The target is the phage gp6-like head-tail connector protein from Vibrio, and the sequence shown may be one domain of it.

Target: MLDLVKVKNQCSIDDDITEHDQQLTLYLSAAKRAVENYLNRPVYWTQEEVPQDPELVPENAFVAREDTELAVLLLIGHWFAHREAVTENSVKTLPLGVSFLLDFDRDINL

Starting binder, a nanobody numbered sequentially along the chain shown: QVQLQESGGGLVQAGGSLRLSCAASGSISSFLYMGWYRQAPGKQREFVAISTEHGIYYAGSVKGRFTISRDNAKNTVYLQMNSLEPEDTAVYYCNVADEDEAYWGQGTQVTVSA

Predicted complex (target, then binder):
């Protein structure tokens, strides 16, 4: 499960250091959105988010897996290490190594 | 373009070890990412391990048992698989990516008997 503890670990920040918490929370939200946009399909980030009624689940829905979560963490680590502001361009243009983790699961409309 | 050749698969008893290799040839650039996925019959393809410029990452099911490494001079990525279990039975795919493209191998079968 993606949480601030995992994000801090990715950025090599001790759990008790809170100086960056607001920025890292924004990065986490932005990275999830970037991954959702790249996959081009509805994403449930935990199994518990999936509706129990299968008629409420979109046909192309995707439940995040370990590589999906890793893609989010790599994005955050990249932005934090490079002191980048998260912009709309950051959400639209994933670094290739991140897209590599996502390409197999991407929904490419024909 | 780039071609990937996987090797090292086969049949092994539980508790045994195998070492997979994946050599890249063709129009070679510096690969940013080199990794392994696997797919068992009737299951979705599953992330196993990846070597990135920021670190090495493993799926929880293989952490501590599998080790990824790379030899950049040979453009080769390895997967050392120790303490193999029947649940590790799958076709293992290597993949690599540079700044422009990602490439996938054709897969090598690993079968772990009880």
């Amino acid at each position: 499960m993606l949480d601030l503890v995992k994000v801090k670990n990715q950025c090599s920040i001790d759990d008790d250091i809170t100086e960056h918490d607001q920025q890292l929370t924004l990065y986490l939200s932005a990275a999830k959105r970037a991954v959702e946009n790249y996959l081009n399909r509805p994403v449930y980030w935990t199994q518990e988010e999936v509706p129990q009624d299968p008629e409420l689940v979109p046909e192309n829905a995707f439940v995040a897996r370990e590589d999906t979560e890793l893609a989010v963490l790599l994005l955050i680590g990249h932005w934090f290490a490079h002191r980048e502001a998260v912009t709309e361009n950051s959400v639209k243009t994933l670094p290739l190594g991140v897209s590599f983790l996502l390409d197999f699961d991407r929904d490419i409309n024909l | 373009q780039v071609q990937l050749q996987e090797s090292g698969g086969g049949l092994v008893q539980a508790g045994g070890s195998l070492r997979l290799s994946c050599a890249a040839s063709g129009s070679i650039s510096s690969f940013l990412y080199m990794g392994w996925y696997r797919q068992a019959p009737g299951k979705q393809r599953e992330f196993v391990a990846i070597s990135t410029e920021h670190g090495i990452y493993y799926a929880g099911s293989v952490k501590g048992r599998f080790t990824i490494s790379r030899d950049n001079a040979k453009n080769t990525v390895y997967l050392q698989m120790n303490s193999l279990e029947p649940e590790d039975t799958a076709v293992y795919y290597c993949n690599v990516a540079d700044e422009d493209e990602a490439y996938w191998g054709q897969g090598t079968q690993v079968t772990v008997s009880a």

Nothing here was measured: the structures are computed models, and each effect on binding is a computational call that rests on how a structure prediction model scored the interface.

The first mutant carried two edits, Tyr33→Trp in CDR1 and Asn95→Tyr in CDR3. In the starting design, Tyr33 lay against the target's Gly97 and Phe100, and Asn95 also rested on Phe100. The pair was predicted to be neutral, so the starting design stayed the working design. The modelled pose shifted: Trp33 now touched target residues Leu74, Gly97 and Val98, while Tyr95 reached Phe100 and Leu101 and hydrogen-bonded to the backbone of Gly97. Against that, the binder's Tyr57 lost its hydrogen bond to Gln10 and Ile50 came away from Phe100. The likely reading is that the larger aromatic rings bought new contacts at the expense of old ones.

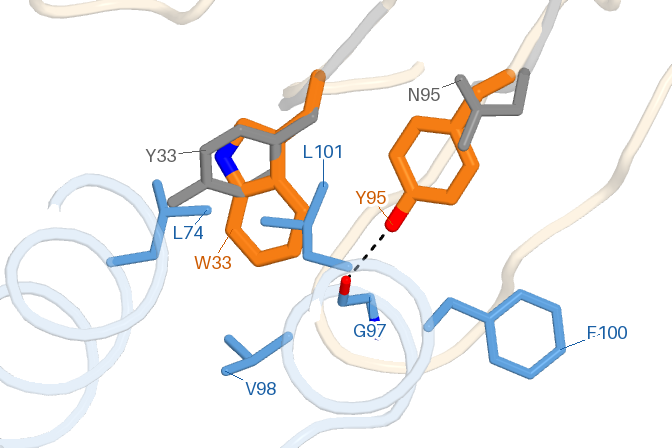
Close-up of Tyr33→Trp and Asn95→Tyr with target residues Leu74, Gly97, Val98, Phe100 and Leu101, the old binder laid onto the new pose; old side chains are gray, new ones orange and the target's residues blue. Each close-up shows one of several predicted models, with close polar atoms joined by dashes; the discussion ignores those that don't recur across predictions.

The second mutant combined Tyr57→Asn in CDR2 with Asn95→Glu in CDR3. Tyr57 did two jobs in the working design, hydrogen-bonding to the target's Gln10 and packing against its Leu70 and Leu74. Asn95 sat on Phe100. Together the edits were predicted to impair binding severely, and they were dropped. The model could not place this mutant reliably, so there are no new contacts to read. Asparagine is polar and has no ring to cover two leucines, which may be part of the problem, but a new negative charge beside Phe100 could also have contributed.

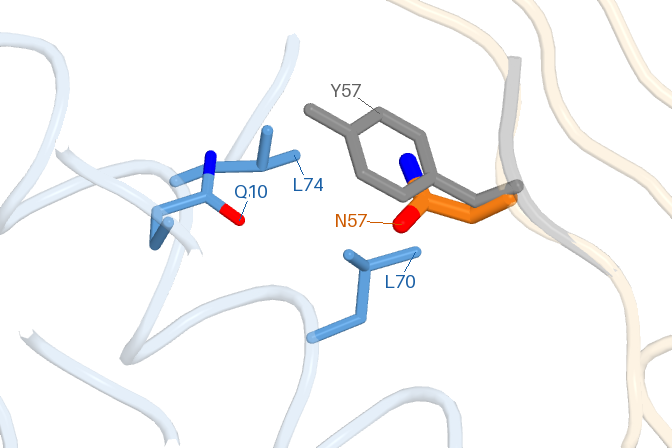
Close-up of Tyr57→Asn, the mutant laid onto the earlier design's pose, with target residues Gln10, Leu70 and Leu74.

Next came Ile50→Asp in CDR2 with Ala97→Ser in CDR3. Both original residues packed against the target's Phe100. The modelled interaction got much weaker, and the working design was unchanged. Again the predicted pose was too uncertain to give contacts. A charged aspartate is a poor match for an aromatic ring, so it is the more obvious suspect, although the small Ala97→Ser edit was never separated from it.

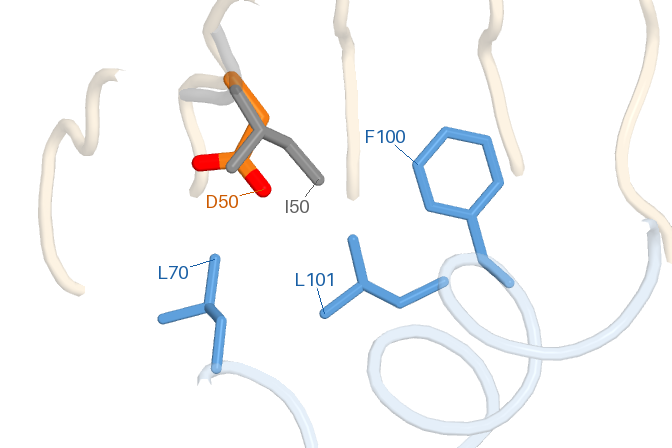
Close-up of Ile50→Asp, the mutant laid onto the earlier design's pose, with target residues Leu70, Phe100 and Leu101.

A single edit followed, Asp98→Glu in CDR3. Asp98 made only marginal contact with the target's Leu96. The edit was predicted to be neutral and was not kept. Glu98 had no lasting contact with the target, and nearby Ala102 lost its packing on Phe100. Since the charge was the same and the original contact slight, a small effect is unsurprising.

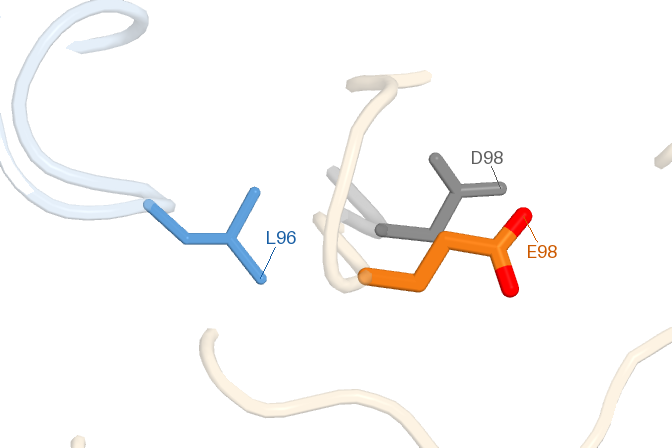
Close-up of Asp98→Glu, with target residue Leu96.

The fifth mutant paired Tyr33→Ser in CDR1 with Glu101→Ile in CDR3. Tyr33 packed on the target's Gly97 and Phe100, and Glu101 only grazed Leu96. Despite the loss of a whole aromatic ring, the pair came out level with the working design, which stayed as it was. Ser33 still touched Phe100 but no longer Gly97, and Ile101 found no stable partner. Elsewhere, the binder's Leu32 settled on Leu96 and Tyr37 on Phe100. Those neighboring contacts may have made up for the smaller side chain.

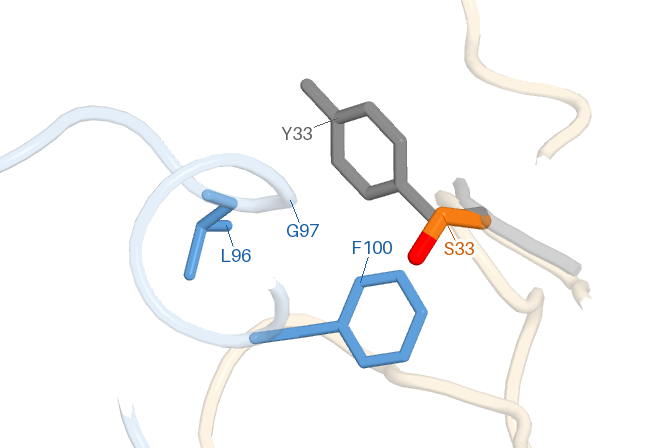
Close-up of Tyr33→Ser, with target residues Leu96, Gly97 and Phe100.

Two CDR3 edits were then made together, Val96→Asp and Glu99→Leu. Val96 had no consistent contact with the target, and Glu99 brushed against Leu96. The mutant was predicted to be deleterious, and the working design was retained. No dependable pose came with it, and the earlier contacts don't explain the result: Val96 was not touching the target, and leucine beside Leu96 might have looked favorable on paper.

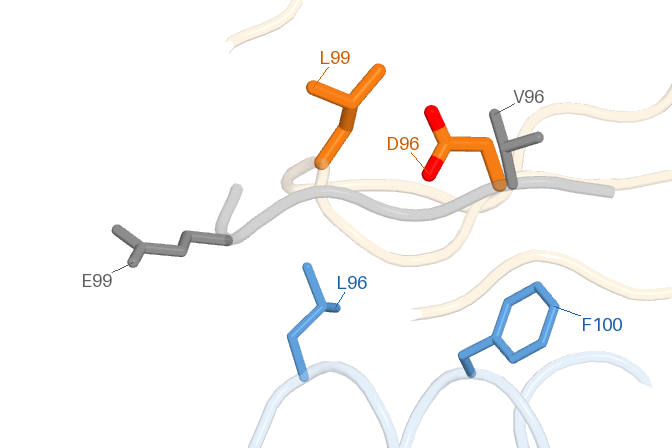
Close-up of Glu99→Leu and Val96→Asp, the mutant laid onto the earlier design's pose, with target residues Leu96 and Phe100.

Glu99 was also edited alone, to aspartate. This shortened the side chain that brushed the target's Leu96 but kept its negative charge. Predicted binding was about the same, and the edit was not adopted. Asp99 kept the same faint contact, while the binder's Phe47 lost its packing on Leu70. Keeping the charge probably made this a mild change.

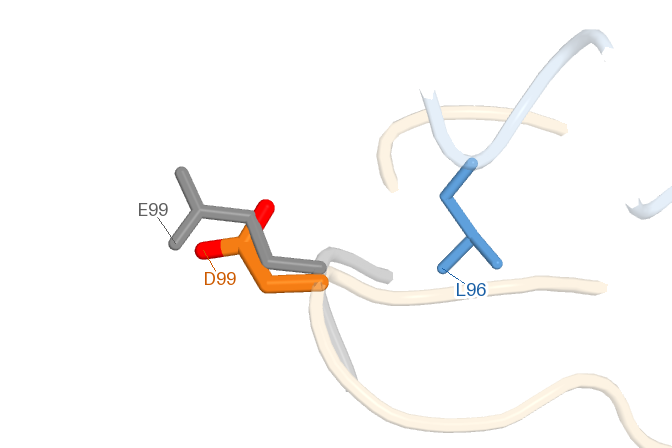
Close-up of Glu99→Asp, with target residue Leu96.

The eighth mutant had Tyr33→Asn in CDR1 and Ile50→Lys in CDR2. Tyr33 covered the target's Gly97 and Phe100, and Ile50 shared Phe100 with it. The pair was predicted to impair binding by a wide margin, so neither edit was carried forward. The model offered no trustworthy arrangement of the new side chains. One plausible reason is that both replacements took greasy surface away from Phe100, and lysine added a charge, but the two effects can't be divided.

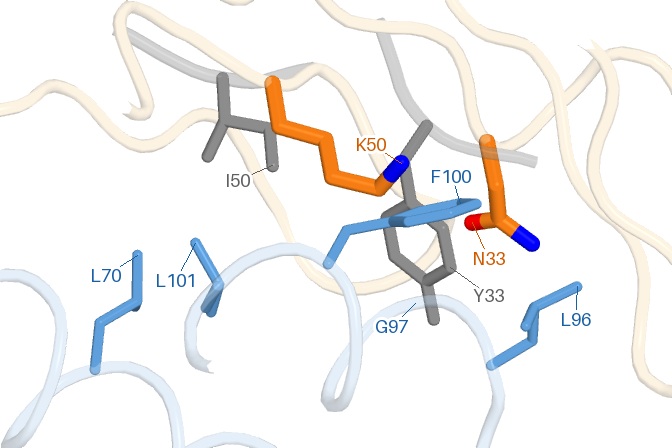
Close-up of Ile50→Lys and Tyr33→Asn, with target residues Leu70, Leu96, Gly97, Phe100 and Leu101.

Then came two CDR2 edits, Ile50→Pro and Tyr57→Arg. Ile50 packed on the target's Phe100, while Tyr57 bonded to Gln10 and lay over Leu70 and Leu74. The modelled interaction collapsed to a far weaker one, and the working design stood. With no credible pose, the cause has to be inferred: proline is hydrophobic but restricts the backbone, and arginine replaces an aromatic ring with a long, charged chain. Either could have done the damage.

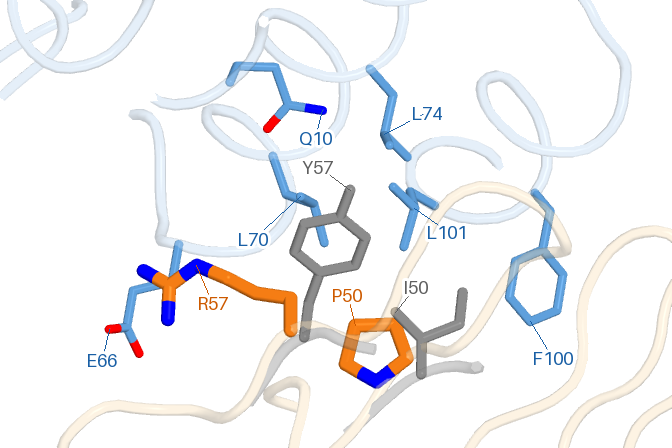
Close-up of Tyr57→Arg and Ile50→Pro, the mutant laid onto the earlier design's pose, with target residues Gln10, Glu66, Leu70, Leu74, Phe100 and Leu101.

Tyr57→Asp tested that position alone. The tyrosine's hydrogen bond to the target's Gln10 and its packing on Leu70 and Leu74 were both at stake. The edit was predicted to be deleterious and was rejected. The model was not sure where the mutant sat, but here the effect belongs to one residue. A short, charged side chain probably cannot replace a tyrosine's ring next to two leucines.

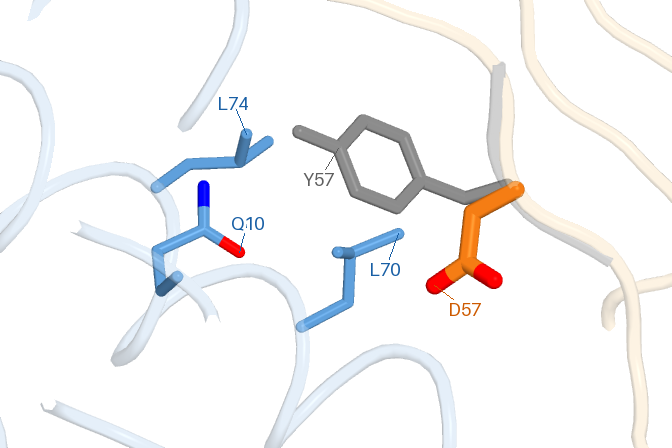
Close-up of Tyr57→Asp, the mutant laid onto the earlier design's pose, with target residues Gln10, Leu70 and Leu74.

The eleventh mutant had one edit, His54→Gln in CDR2. His54 had no persistent contact with the target. The edit was predicted to improve binding, and Gln54 became part of the working design. The new side chain hydrogen-bonded to the target's Gln10 and to the backbone of Leu74, and it also packed on Leu74 and Gly77. Glutamine is polar and uncharged, with an amide that can both donate and accept hydrogen bonds, which likely suits this spot.

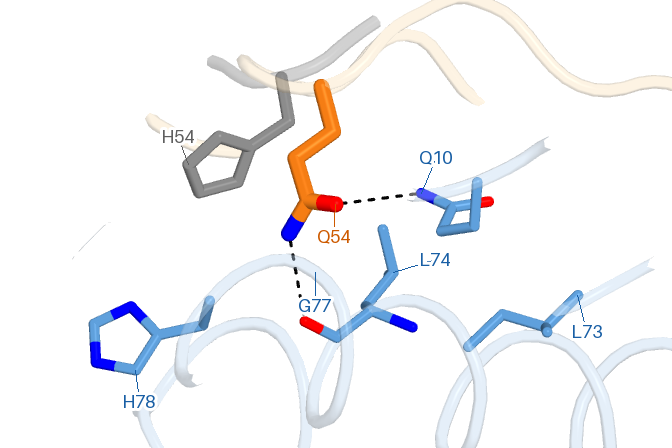
Close-up of His54→Gln, with target residues Gln10, Leu73, Leu74, Gly77 and His78.

On that background, two CDR3 edits were made, Asn95→Val and Asp98→Trp. Asn95 packed on the target's Phe100, and Asp98 made only a passing contact with Leu96. The modelled interaction got stronger, and both edits were carried forward. Val95 stayed on Phe100, whereas Trp98 had no settled contact at all. Tyr33 gained a hydrogen bond to the backbone of Leu96, and Tyr37 packed on Asp67. A hydrophobic valine is a natural partner for Phe100, but the gain was shared by two edits and can't be assigned to either.

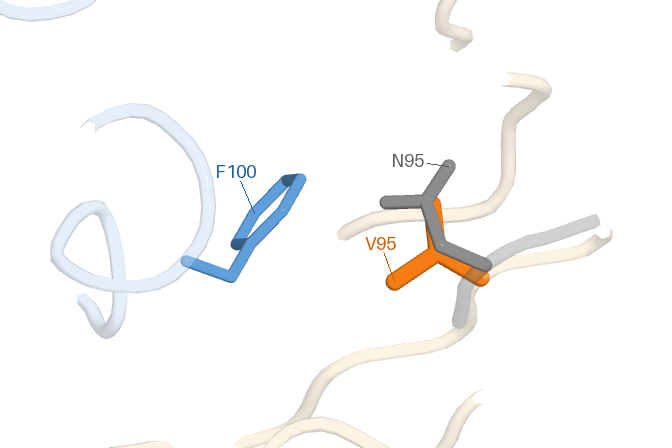
Close-up of Asn95→Val, with target residue Phe100.

Gln54→Leu put the new glutamine to the test. In the working design Gln54 held the target's Gln10 and the backbone of Leu74 by hydrogen bonds, and packed on Leu74 and Gly77. Leucine was predicted to weaken binding, so glutamine stayed. Leu54 kept the packing on Leu74 and Gly77 but lost both hydrogen bonds, and extra packing of Tyr33 on Leu74 did not make up the difference. This suggests that the polar contacts matter here as well as the packing.

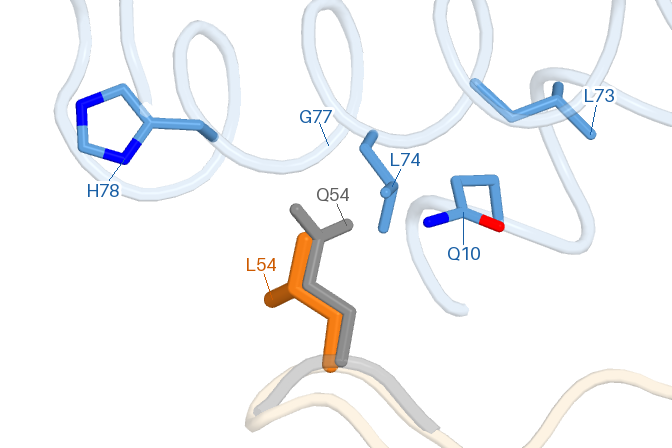
Close-up of Gln54→Leu, with target residues Gln10, Leu73, Leu74, Gly77 and His78.

Ile50→Lys returned, this time with Tyr57→Ala. Ile50 still packed on the target's Phe100, and Tyr57 now touched Gln10, Leu70 and Leu74 as well as hydrogen-bonding to Gln10. The pair was predicted to be strongly deleterious and went no further. No firm pose emerged. Alanine is uncharged but far smaller than tyrosine, so lost size may have hurt at 57, alongside a misplaced charge at 50.

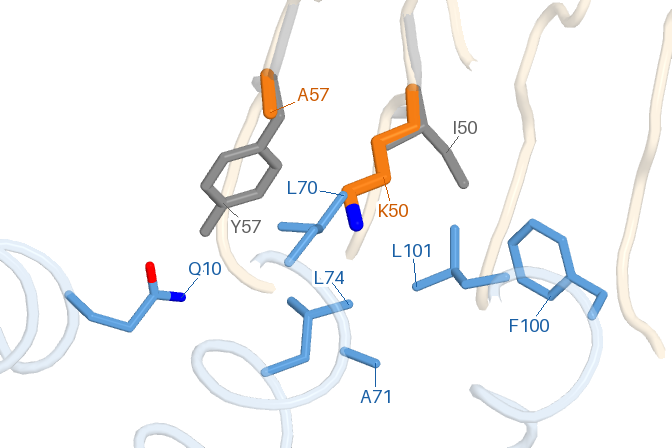
Close-up of Ile50→Lys and Tyr57→Ala, the mutant laid onto the earlier design's pose, with target residues Gln10, Leu70, Ala71, Leu74, Phe100 and Leu101.

The next pair was Tyr33→Val in CDR1 and Tyr57→Pro in CDR2. Tyr33 bonded to the backbone of the target's Leu96 and packed on Gly97 and Phe100; Tyr57 had its usual place over Gln10, Leu70 and Leu74. Predicted binding dropped sharply, and the working design was kept. The mutant's contacts could not be resolved. Both edits removed an aromatic ring and a hydroxyl, a likely reason for the drop, though their shares are unknown.

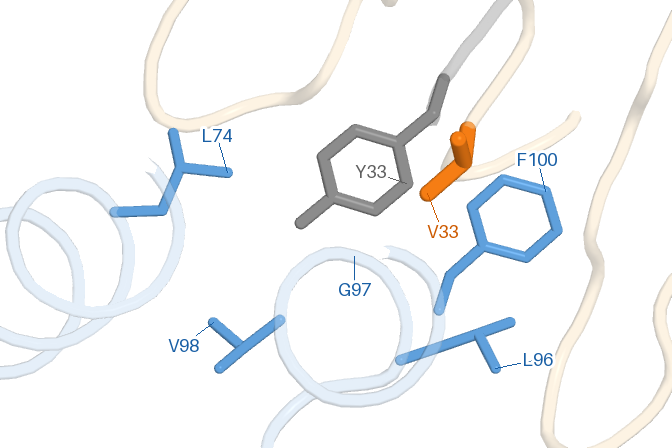
Close-up of Tyr33→Val, with target residues Leu74, Leu96, Gly97, Val98 and Phe100.

Two more CDR2 edits followed, Gln54→Lys and Ile56→Ala. Gln54 made the contacts with the target's Gln10, Leu74 and Gly77 described above, while Ile56 had no stable contact. The mutant was predicted to impair binding greatly, and it was set aside. Lys54 hydrogen-bonded to Ser12 instead, giving up all of glutamine's contacts. Tyr33 lost its bond to the Leu96 backbone, and Gln44 its bond to Arg65. A longer, charged side chain seems a poor substitute for glutamine, though Ile56→Ala may have played a part.

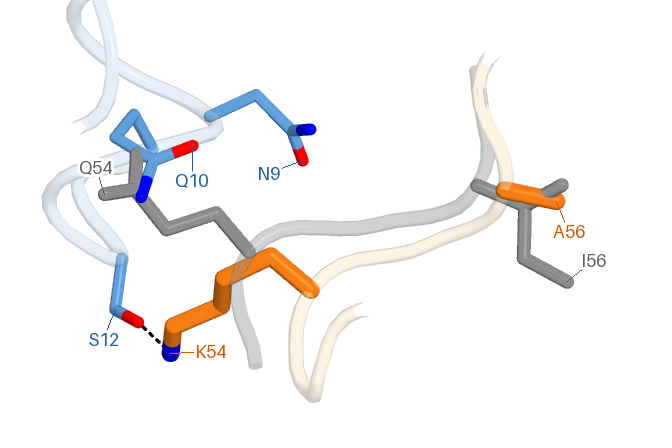
Close-up of Gln54→Lys and Ile56→Ala, the old binder laid onto the new pose, with target residues Asn9, Gln10 and Ser12.

The seventeenth mutant joined Leu32→Met in CDR1 with Trp98→Asp in CDR3, the latter restoring the starting residue. Leu32 just reached the target's Leu96, and Trp98 had no steady partner. The combination was predicted to be beneficial and became the working design. Met32 packed properly on Leu96, and Asp98 lightly touched Gly97. Methionine's flexible, hydrophobic chain may suit Leu96, but the return of Asp98 came with it, so the credit remains shared.

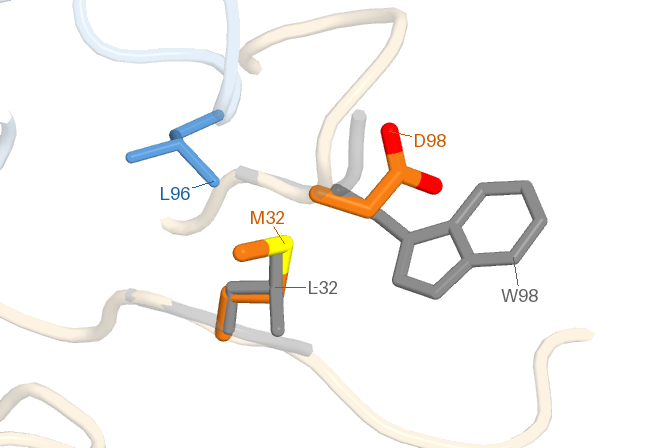
Close-up of Leu32→Met and Trp98→Asp, with target residue Leu96.

That mutant was the overall best, with a confidently modelled interface and predicted binding far better than the starting design's. It differs from the start by Leu32→Met, His54→Gln and Asn95→Val.

Final binder: QVQLQESGGGLVQAGGSLRLSCAASGSISSFMYMGWYRQAPGKQREFVAISTEQGIYYAGSVKGRFTISRDNAKNTVYLQMNSLEPEDTAVYYCVVADEDEAYWGQGTQVTVSA

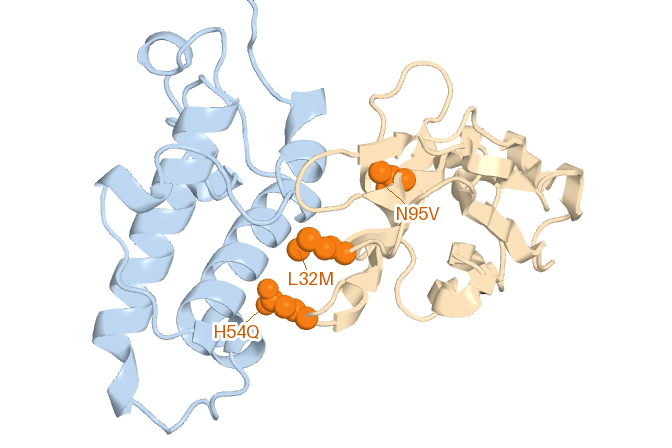
The whole final complex, with the target in pale blue, the binder in pale orange and the side chains that differ from the start as orange spheres.

What does this target want from a binder? The predictions favor a hydrophobic surface around the target's Phe100 and Leu96, joined to a CDR2 patch that both packs on Leu70 and Leu74 and hydrogen-bonds to Gln10.

Position 54 gives the clearest lesson. Glutamine beat histidine and leucine in single edits, so a neutral side chain that can hydrogen-bond and pack is favored; lysine also did badly, though alongside another edit. Position 57 should stay tyrosine: aspartate alone was harmful, and asparagine, arginine, alanine and proline all appeared in mutants with much weaker predicted binding. At position 50, keep isoleucine against Phe100. Aspartate, lysine and proline all went with large losses, but never alone, so that advice is less certain.

Position 33 is more forgiving than it looks. Tryptophan and serine appeared in neutral pairs, while asparagine and valine appeared in poor ones that also disturbed position 50 or 57. Tyrosine remains the sensible choice, since it contacts Leu96, Gly97 and Phe100 in the final model. Valine at 95 and methionine at 32 fit their hydrophobic neighbors, but each arrived with a change at 98, a position that tolerated glutamate and has no clear preference. At 99, aspartate was neutral, and leucine was only tried in a poor pair.

Above all, the predictions advise against putting charge at 50 or 57, or trading away the hydrogen bonds at 54 for packing alone. Framework residues Tyr37, Gln44, Arg45 and Phe47 also touch the target in the final model, but they were never edited, so their importance is untested.